# Fitting an antibody to a UspA domain

An arginine flanked by glutamates and aspartates stands out in the largely acidic site on this target, a UspA domain-containing protein. The binder is an antibody Fv. All structures and binding outcomes here are computed predictions, not assay results.

Target: MHYFAGTASVHTTAAICDYLDERATATDTVTVVAVTPPGDPTARRDAQEALNVAPVRLATVGEINTELREDDGEPAEVLLETAAAADVDELVIASVDGISNESAAVGSTAHAVLEAATLPVVVVPGPEL

Starting design: VH: QVQLVQSGAEVKKPGASVKVSCKASGYILLFEPIHWVRQAPGQGLEWMGRILLVGNGIKYAPRLQDRVTMTRDTSTSTVYMELSSLRSEDTAVYYCARGLGFESMTYWGQGTTVTVSS VL: DVVMTQSPLSLPVTLGQPASISCKSSQSLLNPFGKNRLHWFQQRPGQSPRRLIYKASKRASGVPDRFSGSGSGTDFTLKISRVEAEDVGVYYCMQGLQLPYTFGQGTRLEIK

In silico complex, binder last:
């Protein structure tokens, strides 16, 4: 299986890794992507910190890849295009990216992915307050 | 700065095969496709397919899928396009190009001239 | 396959005058996010193609502001506000919505 995940925060990556740690094995590939606006050093730094969580938490997966994409497109569009290009089996996202006091809310990226996806999507719960 | 450097010109006979290389340097996105596009003399552009440097993600144009093979060497950041059973109409300049999304085909190689003549 | 049709195929222009190139697709190029997956390329004589415009209207880095793109769905236009000698070449539209990606026939721009 090739699992593909989108993240923008350390907390979201940790939630995604908790899901994948129970499913992905030494014969599987995991790719984690963060999407940031071009020319935003703070967003780039935060995204890289988020990506750095995955190799540490998923060290037993057969192949782990991380990539930061600077793109002026919407994050959902970039994630779906990248997933299609890599011909992945499953897309994993959080219901919200970051901390929310509205526990039932679905973030705009998750909503857009679910409306446009043509592959299996798993939505993990976002971080709790 | 991104650069794509292709292998040199080739002269082939009909029925042979050709393998063209494209080496990516500079900032490299491993899950960004490298596309192959060809241009026959005096003609327009034809997309042949794409390949990722890592993972699975090879797609061929249906018209060429029986004769084209794309491979990669991730240790050298190089992709290859092999076209078999060459015909005179395969005479063209072959380009590699990289990009995904709004960056699609932003960077082009210098082109490789393949001449197929009896 | 999505068919891309350019007009005119040959475009002689006087230096300093505007130029306009039409590109029509056989089906809509809007993706689910409302973005037009239509791109324009320039190929100067003896050179590799160079991207000018992406997503119908966005100028690529390093492209002069005399180049602009417009249109949506199936009808697209590339405009050059004042043609310069360095603009000689062939211009292609390309759809990037579905595989196989397909190009228009090209428009040869020449100085009269």
């Amino acid at each position: 299986m090739h699992y593909f995940a989108g993240t923008a925060s350390v907390h979201t990556t940790a939630a995604i890794c908790d899901y994948l740690d129970e499913r992905a094995t030494a014969t599987d590939t995991v790719t984690v992507v963060a999407v940031t606006p071009p020319g935003d050093p703070t967003a780039r730094r935060d995204a890289q910190e988020a990506l750095n969580v995955a190799p540490v938490r998923l060290a037993t997966v057969g192949e782990i890849n991380t990539e930061l994409r600077e793109d002026d497109g919407e994050p959902a569009e970039v994630l779906l295009e990248t997933a299609a290009a890599a011909d992945v089996d499953e897309l994993v996202i959080a219901s919200v990216d970051g901390i929310s006091n509205e526990s039932a809310a679905v973030g705009s990226t998750a909503h857009a992915v679910l409306e446009a996806a043509t592959l299996p999507v798993v939505v993990v719960p976002g971080p709790e307050l | 700065q991104v650069q794509l450097v292709q292998s040199g010109a080739e002269v082939k006979k009909p029925g042979a095969s050709v393998k063209v290389s494209c080496k990516a340097s500079g900032y490299i996105l491993l899950f960004e496709p490298i596309h192959w596009v060809r241009q026959a003399p005096g003609q327009g552009l034809e997309w042949m397919g794409r390949i990722l440097l890592v993972g699975n993600g090879i797609k061929y144009a249906p018209r060429l899928q029986d004769r084209v093979t794309m491979t990669r060497d991730t240790s050298t950041s190089t992709v290859y396009m092999e076209l078999s059973s060459l015909r005179s109409e395969d005479t063209a300049v072959y380009y590699c190009a990289r990009g995904l999304g709004f960056e699609s085909m932003t960077y082009w190689g210098q082109g490789t001239t393949v001449t197929v003549s009896s | 396959d999505v068919v891309m049709t350019q007009s005119p195929l040959s475009l002689p222009v006087t230096l300093g005058q505007p130029a306009s190139i039409s590109c029509k697709s056989s089906q809509s190029l809007l993706n689910p996010f409302g973005k037009n997956r239509l791109h324009w390329f320039q190929q100067r004589p003896g050179q590799s193609p160079r991207r000018l415009i992406y997503k119908a209207s966005k100028r690529a880095s390093g492209v002069p502001d005399r180049f602009s793109g417009s249109g949506s769905g199936t009808d697209f236009t590339l405009k050059i506000s004042r043609v310069e000698a360095e603009d000689v070449g062939v211009y292609y539209c390309m759809q990037g919505l579905q595989l196989p990606y397909t190009f228009g026939q090209g428009t040869r721009l020449e100085i009269k």

Numbering is sequential along each chain, not by an antibody scheme. Binder residues are marked VH or VL, and unmarked residues are the target's.

Initially, VH Phe31 rests against His2, Thr31, Glu67 and Ala86, while VH Leu52 also meets Ala86. VL Phe33 lies against Ala76, Glu77, Leu80 and Ala116, and VL Arg37 forms salt bridges with Glu77 and Glu81.

## Candidate 1

Can VH Val54Lys be regarded as beneficial for engaging the target? Yes, it is predicted to be beneficial.

In CDR-H2, valine makes no lasting contact. The longer, positive lysine forms a salt bridge with Glu63 and a hydrogen bond with Asn65, which probably explains the gain. The mutation is kept.

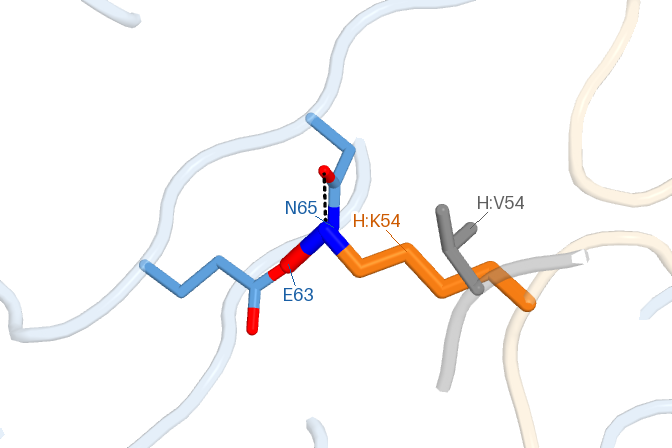
VH Val54Lys beside Glu63 and Asn65, with the old side chain gray, the new one orange and target residues blue. Each close-up shows one of several predicted models, with close polar atoms joined by dashes; the discussion ignores those that don't recur across predictions.

## Candidate 2

What happens to binding when the binder carries VH Phe31Leu? Predicted binding stays about level.

Leucine in CDR-H1 keeps Thr31 and Glu67 but gives up His2, Asn65, Ala86 and a backbone hydrogen bond to Arg69. A smaller hydrophobic group apparently suffices, though phenylalanine stays.

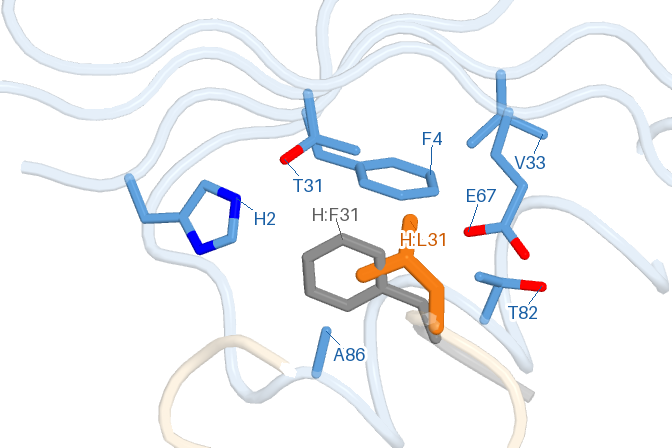
VH Phe31Leu among His2, Thr31, Glu67 and Ala86.

## Candidate 3

Does VH Leu52Val + VL Asn36Ser give better affinity than the best design so far? Yes, better predicted affinity.

Valine touches Ala85 and Ala86 as leucine does, and neither residue at VL 36 has a steady contact. Elsewhere, VH Glu32 gains a salt bridge with Arg69, and VH Glu103 leaves the like-charged Glu81. The shorter side chain may let the interface settle, but neither mutation is tested alone. Both are kept.

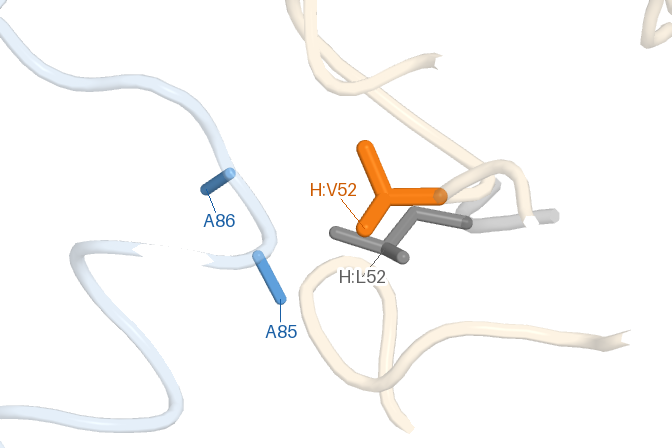
VH Leu52Val beside Ala85 and Ala86.

## Candidate 4

Will the target be bound less tightly after VH Lys54Val? Yes, far less tightly in the prediction.

The salt bridge to Glu63 and hydrogen bond to Asn65 disappear, and valine only grazes Asn65. This reversal supports the value of lysine's polar contacts, and lysine stays.

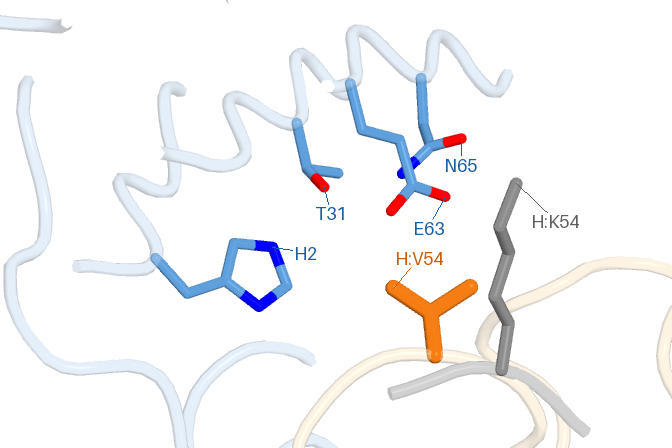
VH Lys54Val near Glu63 and Asn65.

## Candidate 5

Does VH Val52Leu + VH Lys54Val leave binding unchanged? No, computed binding drops sharply.

Lysine's bonds to Glu63 and Asn65 vanish again, and leucine reaches Ala86 but not Ala85. Since VH Lys54Val alone causes a large loss, leucine's share is unclear. Neither is kept.

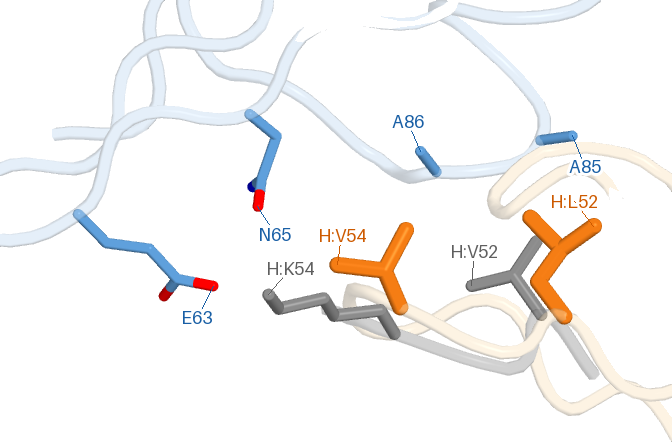
VH Val52Leu + VH Lys54Val with Glu63, Asn65, Ala85 and Ala86.

## Candidate 6

Can VH Ser104Asp + VH Met105Lys be considered beneficial for binding? Yes, the pair is modelled as beneficial.

Neither original CDR-H3 residue has a steady target contact, nor does the lysine, and aspartate sits near the like-charged Asp72. Packing elsewhere is both gained and lost, so the contacts do not explain the improvement. Both mutations carry forward.

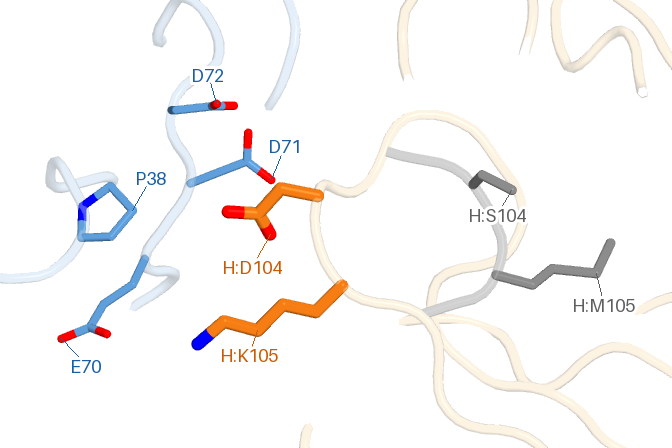
VH Ser104Asp + VH Met105Lys near Pro38, Asp71 and Asp72, with the old binder laid onto the new pose.

## Candidate 7

What happens to binding with VH Val52Ser + VH Lys54Leu? It is predicted to deteriorate greatly.

Serine loses valine's contact with Ala86, and uncharged leucine merely brushes Glu63 and Asn65. The missing lysine could account for much of the loss, although serine may contribute. Both are discarded.

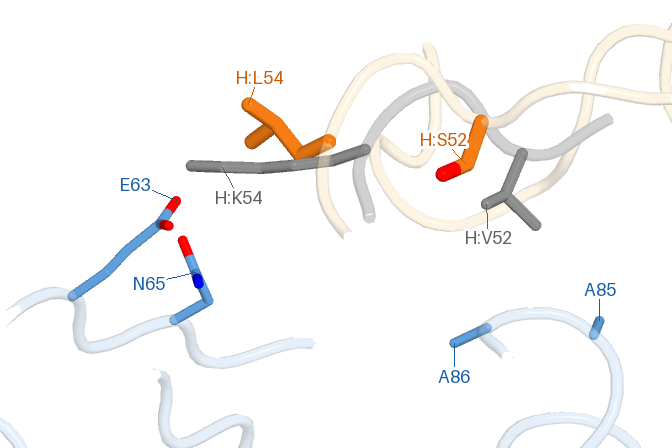
VH Val52Ser + VH Lys54Leu with Glu63, Asn65, Ala85 and Ala86.

## Candidate 8

Does VH Phe31Gln + VH Lys54Ser improve affinity over the best design so far? No, expected affinity is much poorer.

Glutamine retains most of the ring's neighbours. Serine hydrogen-bonds to Glu63 but offers no salt bridge and misses Asn65. A neutral hydrogen bond may be a poor substitute for charge, though the two effects cannot be separated. Neither is retained.

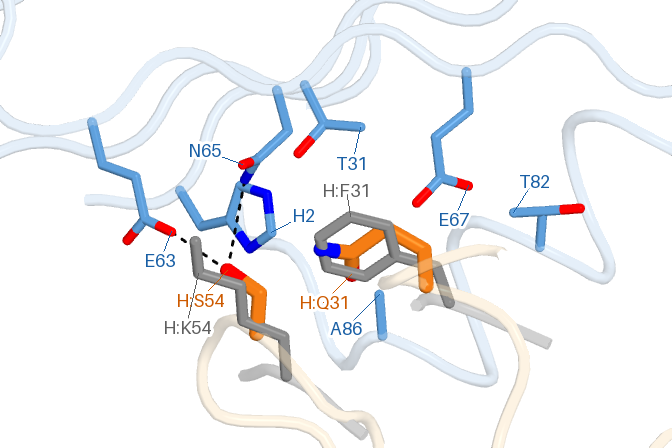
VH Phe31Gln + VH Lys54Ser with Thr31, Glu63, Asn65 and Glu67.

## Candidate 9

Will the target be held less tightly after VH Gly57Pro + VL Tyr101Leu? Yes, much less tightly, as modelled.

Glycine skims Ala85, Ala86 and Asp87, whereas proline presses against the last two. VL 101 has no steady contact either way. Rigid proline may distort CDR-H2, but an indirect VL effect remains possible. The pair is dropped.

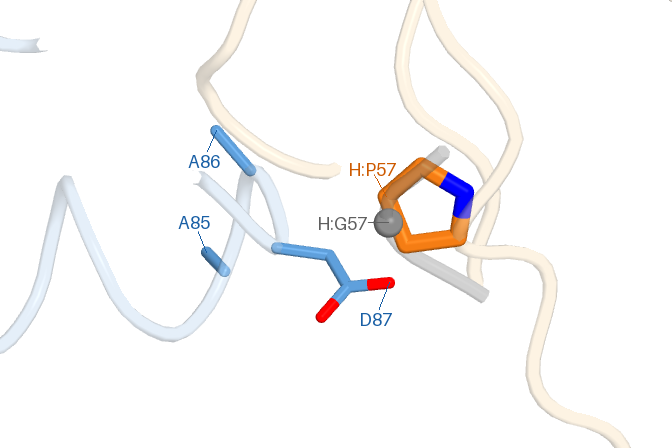
VH Gly57Pro beside Ala85, Ala86 and Asp87.

## Candidate 10

Does VH Asp104Ile + VL Lys58Tyr leave binding unchanged? Yes, predicted binding is essentially unchanged.

Isoleucine replaces a like-charge encounter at Asp72 with packing against Pro38, Asp71 and Asp72. Tyrosine forfeits lysine's salt bridge to Asp72. Gain and loss may cancel, and neither mutation is adopted.

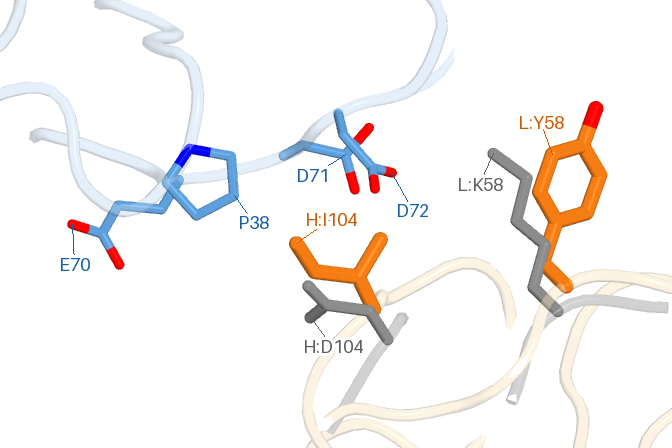
VH Asp104Ile + VL Lys58Tyr around Pro38, Asp71 and Asp72.

## Candidate 11

Can VL Asn31Asp + VL Arg37Gly be regarded as beneficial? No, the pair is predicted to be inconsequential.

Aspartate trades a hydrogen bond to Glu77 for a like-charge approach, and glycine removes the salt bridges to Glu77 and Glu81. The contacts do not explain why this costs so little, though exposed salt bridges often add little net stability. The design stays as it is.

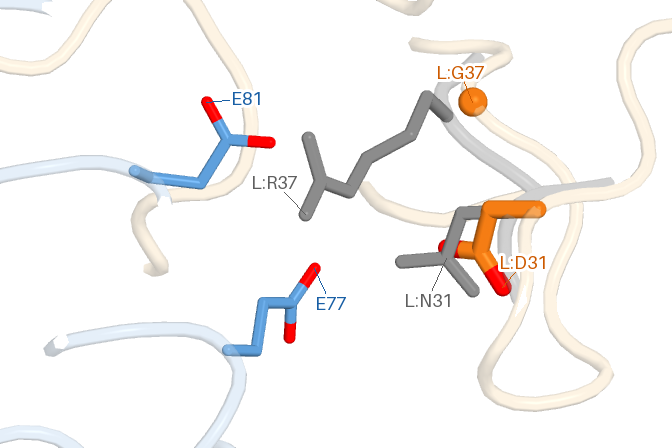
VL Asn31Asp + VL Arg37Gly beside Glu77 and Glu81.

## Candidate 12

What becomes of binding with VH Lys54Gly + VH Gly57Asn? It is expected to deteriorate.

Glycine abandons Glu63 and Asn65, while asparagine hydrogen-bonds to Asp87 and the Ala85 backbone. The decline is milder than in the earlier lysine replacements, so asparagine may partly compensate. Neither is kept.

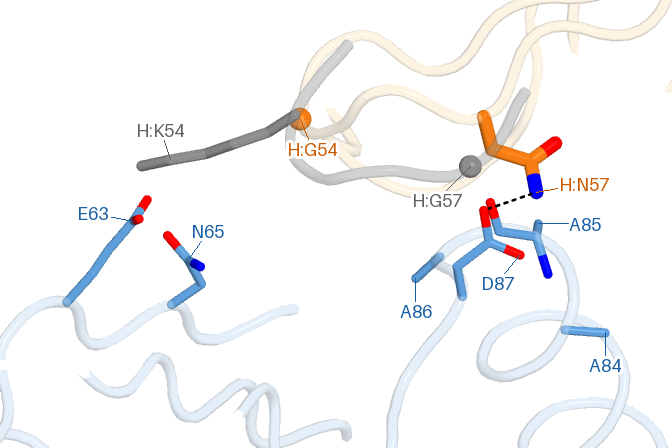
VH Lys54Gly + VH Gly57Asn with Glu63, Asn65, Ala85 and Asp87.

## Candidate 13

Does VH Phe31Arg + VH Lys54His give better affinity than the best design so far? No, far poorer computed affinity.

Arginine hardly reaches the patch that phenylalanine covers, and histidine, shorter than lysine and mostly neutral, only grazes Glu63. Nearby hydrogen bonds to Glu67 and Leu68 also go, suggesting a looser hold on the strand. Both are rejected.

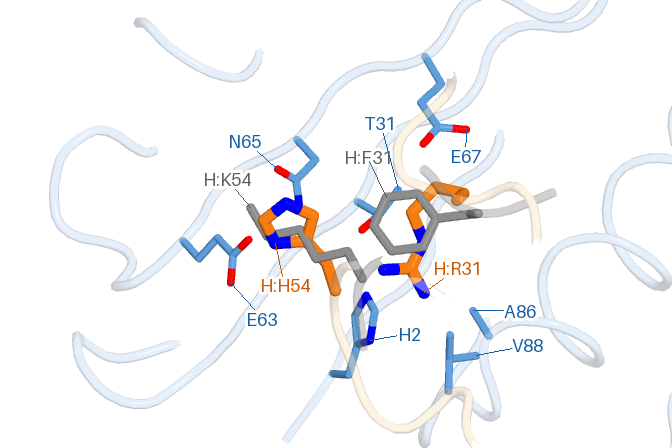
VH Phe31Arg + VH Lys54His with His2, Thr31, Glu63 and Glu67.

## Candidate 14

Will the target be bound less tightly after VH Phe31Asn? Yes, less tightly by prediction.

Asparagine makes hydrogen bonds to Thr31, Glu67 and Arg69 but loses His2 and Asn65, and VH Lys54 loses its bond to Asn65. Since leucine is tolerated, hydrophobic cover seems worth more here than extra hydrogen bonds. Phenylalanine stays.

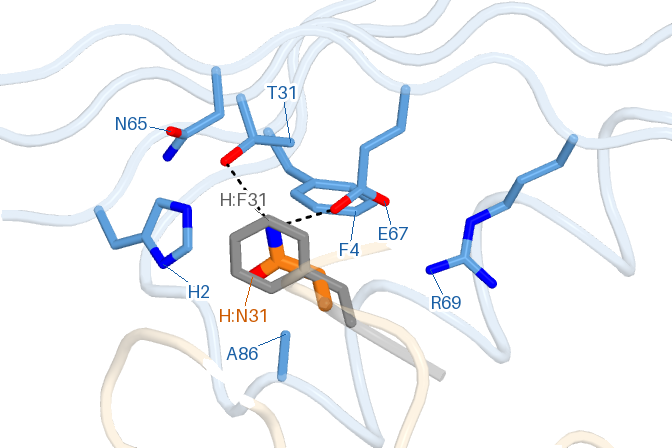
VH Phe31Asn among His2, Phe4, Thr31, Glu67 and Arg69.

## Candidate 15

Does VH Leu29Tyr + VH Glu103Arg leave binding unchanged? Yes, modelled binding is about the same.

Tyrosine keeps leucine's contact with Glu67, adds Arg69 and hydrogen-bonds to the Glu70 backbone. Arginine swaps a salt bridge with Arg69 for one with Asp71, bringing positive charge near Arg69. These effects may offset each other, and neither mutation is adopted.

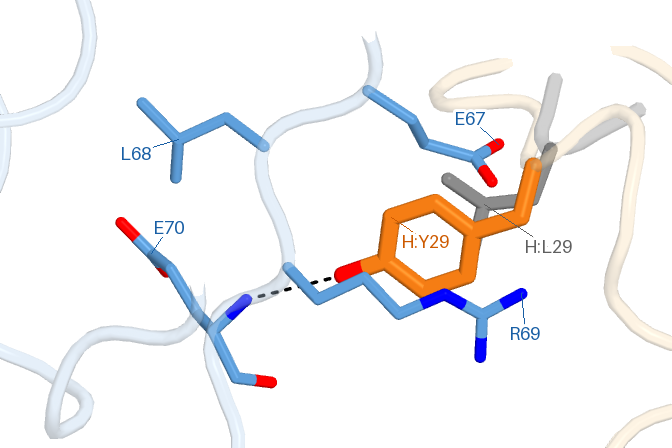
VH Leu29Tyr along Glu67, Leu68, Arg69 and Glu70.

## Candidate 16

Is VH Val52Tyr beneficial for engaging the target? No, it is predicted to be strongly detrimental.

Contact shifts from Ala86 to Ala85, VH Phe31 loses His2, and VH Glu32 loses its salt bridge to Arg69. The ring is probably too bulky for this close approach to the helix. Valine stays.

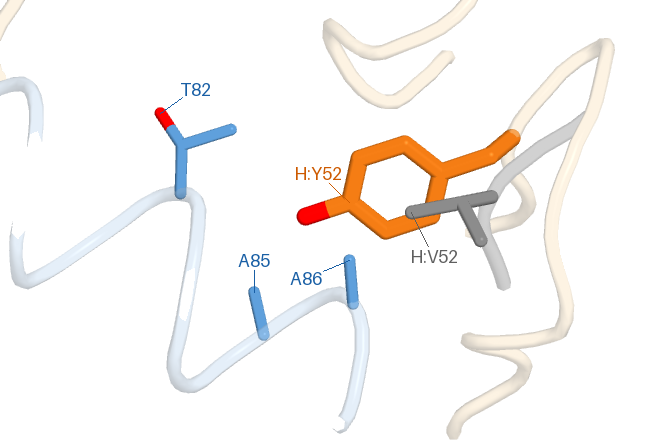
VH Val52Tyr beside Thr82, Ala85 and Ala86.

## Candidate 17

What happens to binding when the binder carries VH Gly57Gln? Predicted binding deteriorates severely.

Glutamine leans on Ala85 and Asp87, which glycine only skims, and VH Arg50 loses Ala85. It may crowd the helix end without the compensating hydrogen bonds that asparagine makes. Glycine stays.

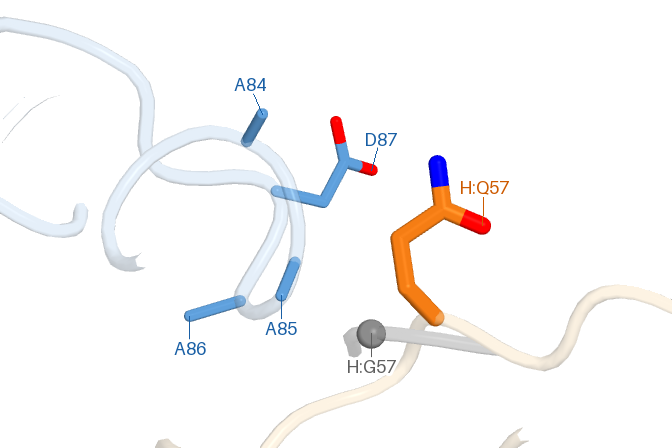
VH Gly57Gln beside Ala84, Ala85, Ala86 and Asp87.

## What this target wants

Candidate 6 is the best overall, with far better predicted binding than the start. It carries VH Leu52Val + VH Val54Lys + VH Ser104Asp + VH Met105Lys + VL Asn36Ser.

Final design: VH: QVQLVQSGAEVKKPGASVKVSCKASGYILLFEPIHWVRQAPGQGLEWMGRIVLKGNGIKYAPRLQDRVTMTRDTSTSTVYMELSSLRSEDTAVYYCARGLGFEDKTYWGQGTTVTVSS VL: DVVMTQSPLSLPVTLGQPASISCKSSQSLLNPFGKSRLHWFQQRPGQSPRRLIYKASKRASGVPDRFSGSGSGTDFTLKISRVEAEDVGVYYCMQGLQLPYTFGQGTRLEIK

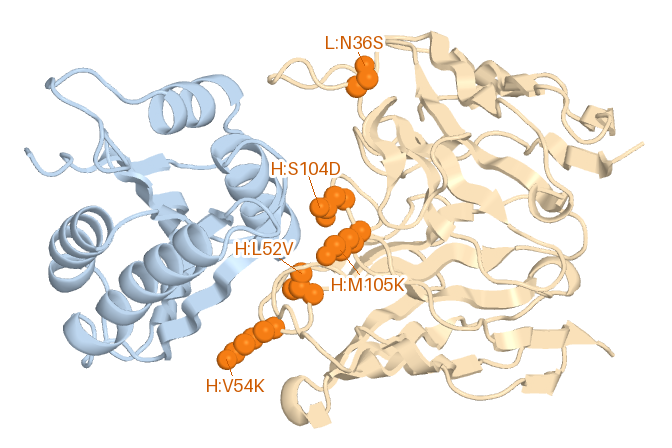
The final complex, with the target pale blue, the binder pale orange and side chains that differ from the start as orange spheres.

Most clearly, the predictions favor lysine at VH 54, reaching Glu63 and Asn65. They also favor a hydrophobic phenylalanine or leucine at VH 31, compact valine at VH 52 against Ala86, and glycine at VH 57. The salt bridge from VH Glu32 to Arg69 disappears in many poorer candidates, although it is never tested directly. The polar contacts of VL 31 and VL 37 appear more dispensable.

The predictions argue against replacing VH Lys54, putting polar residues at VH 31, or crowding the helix end with tyrosine at VH 52 or glutamine, and possibly proline, at VH 57.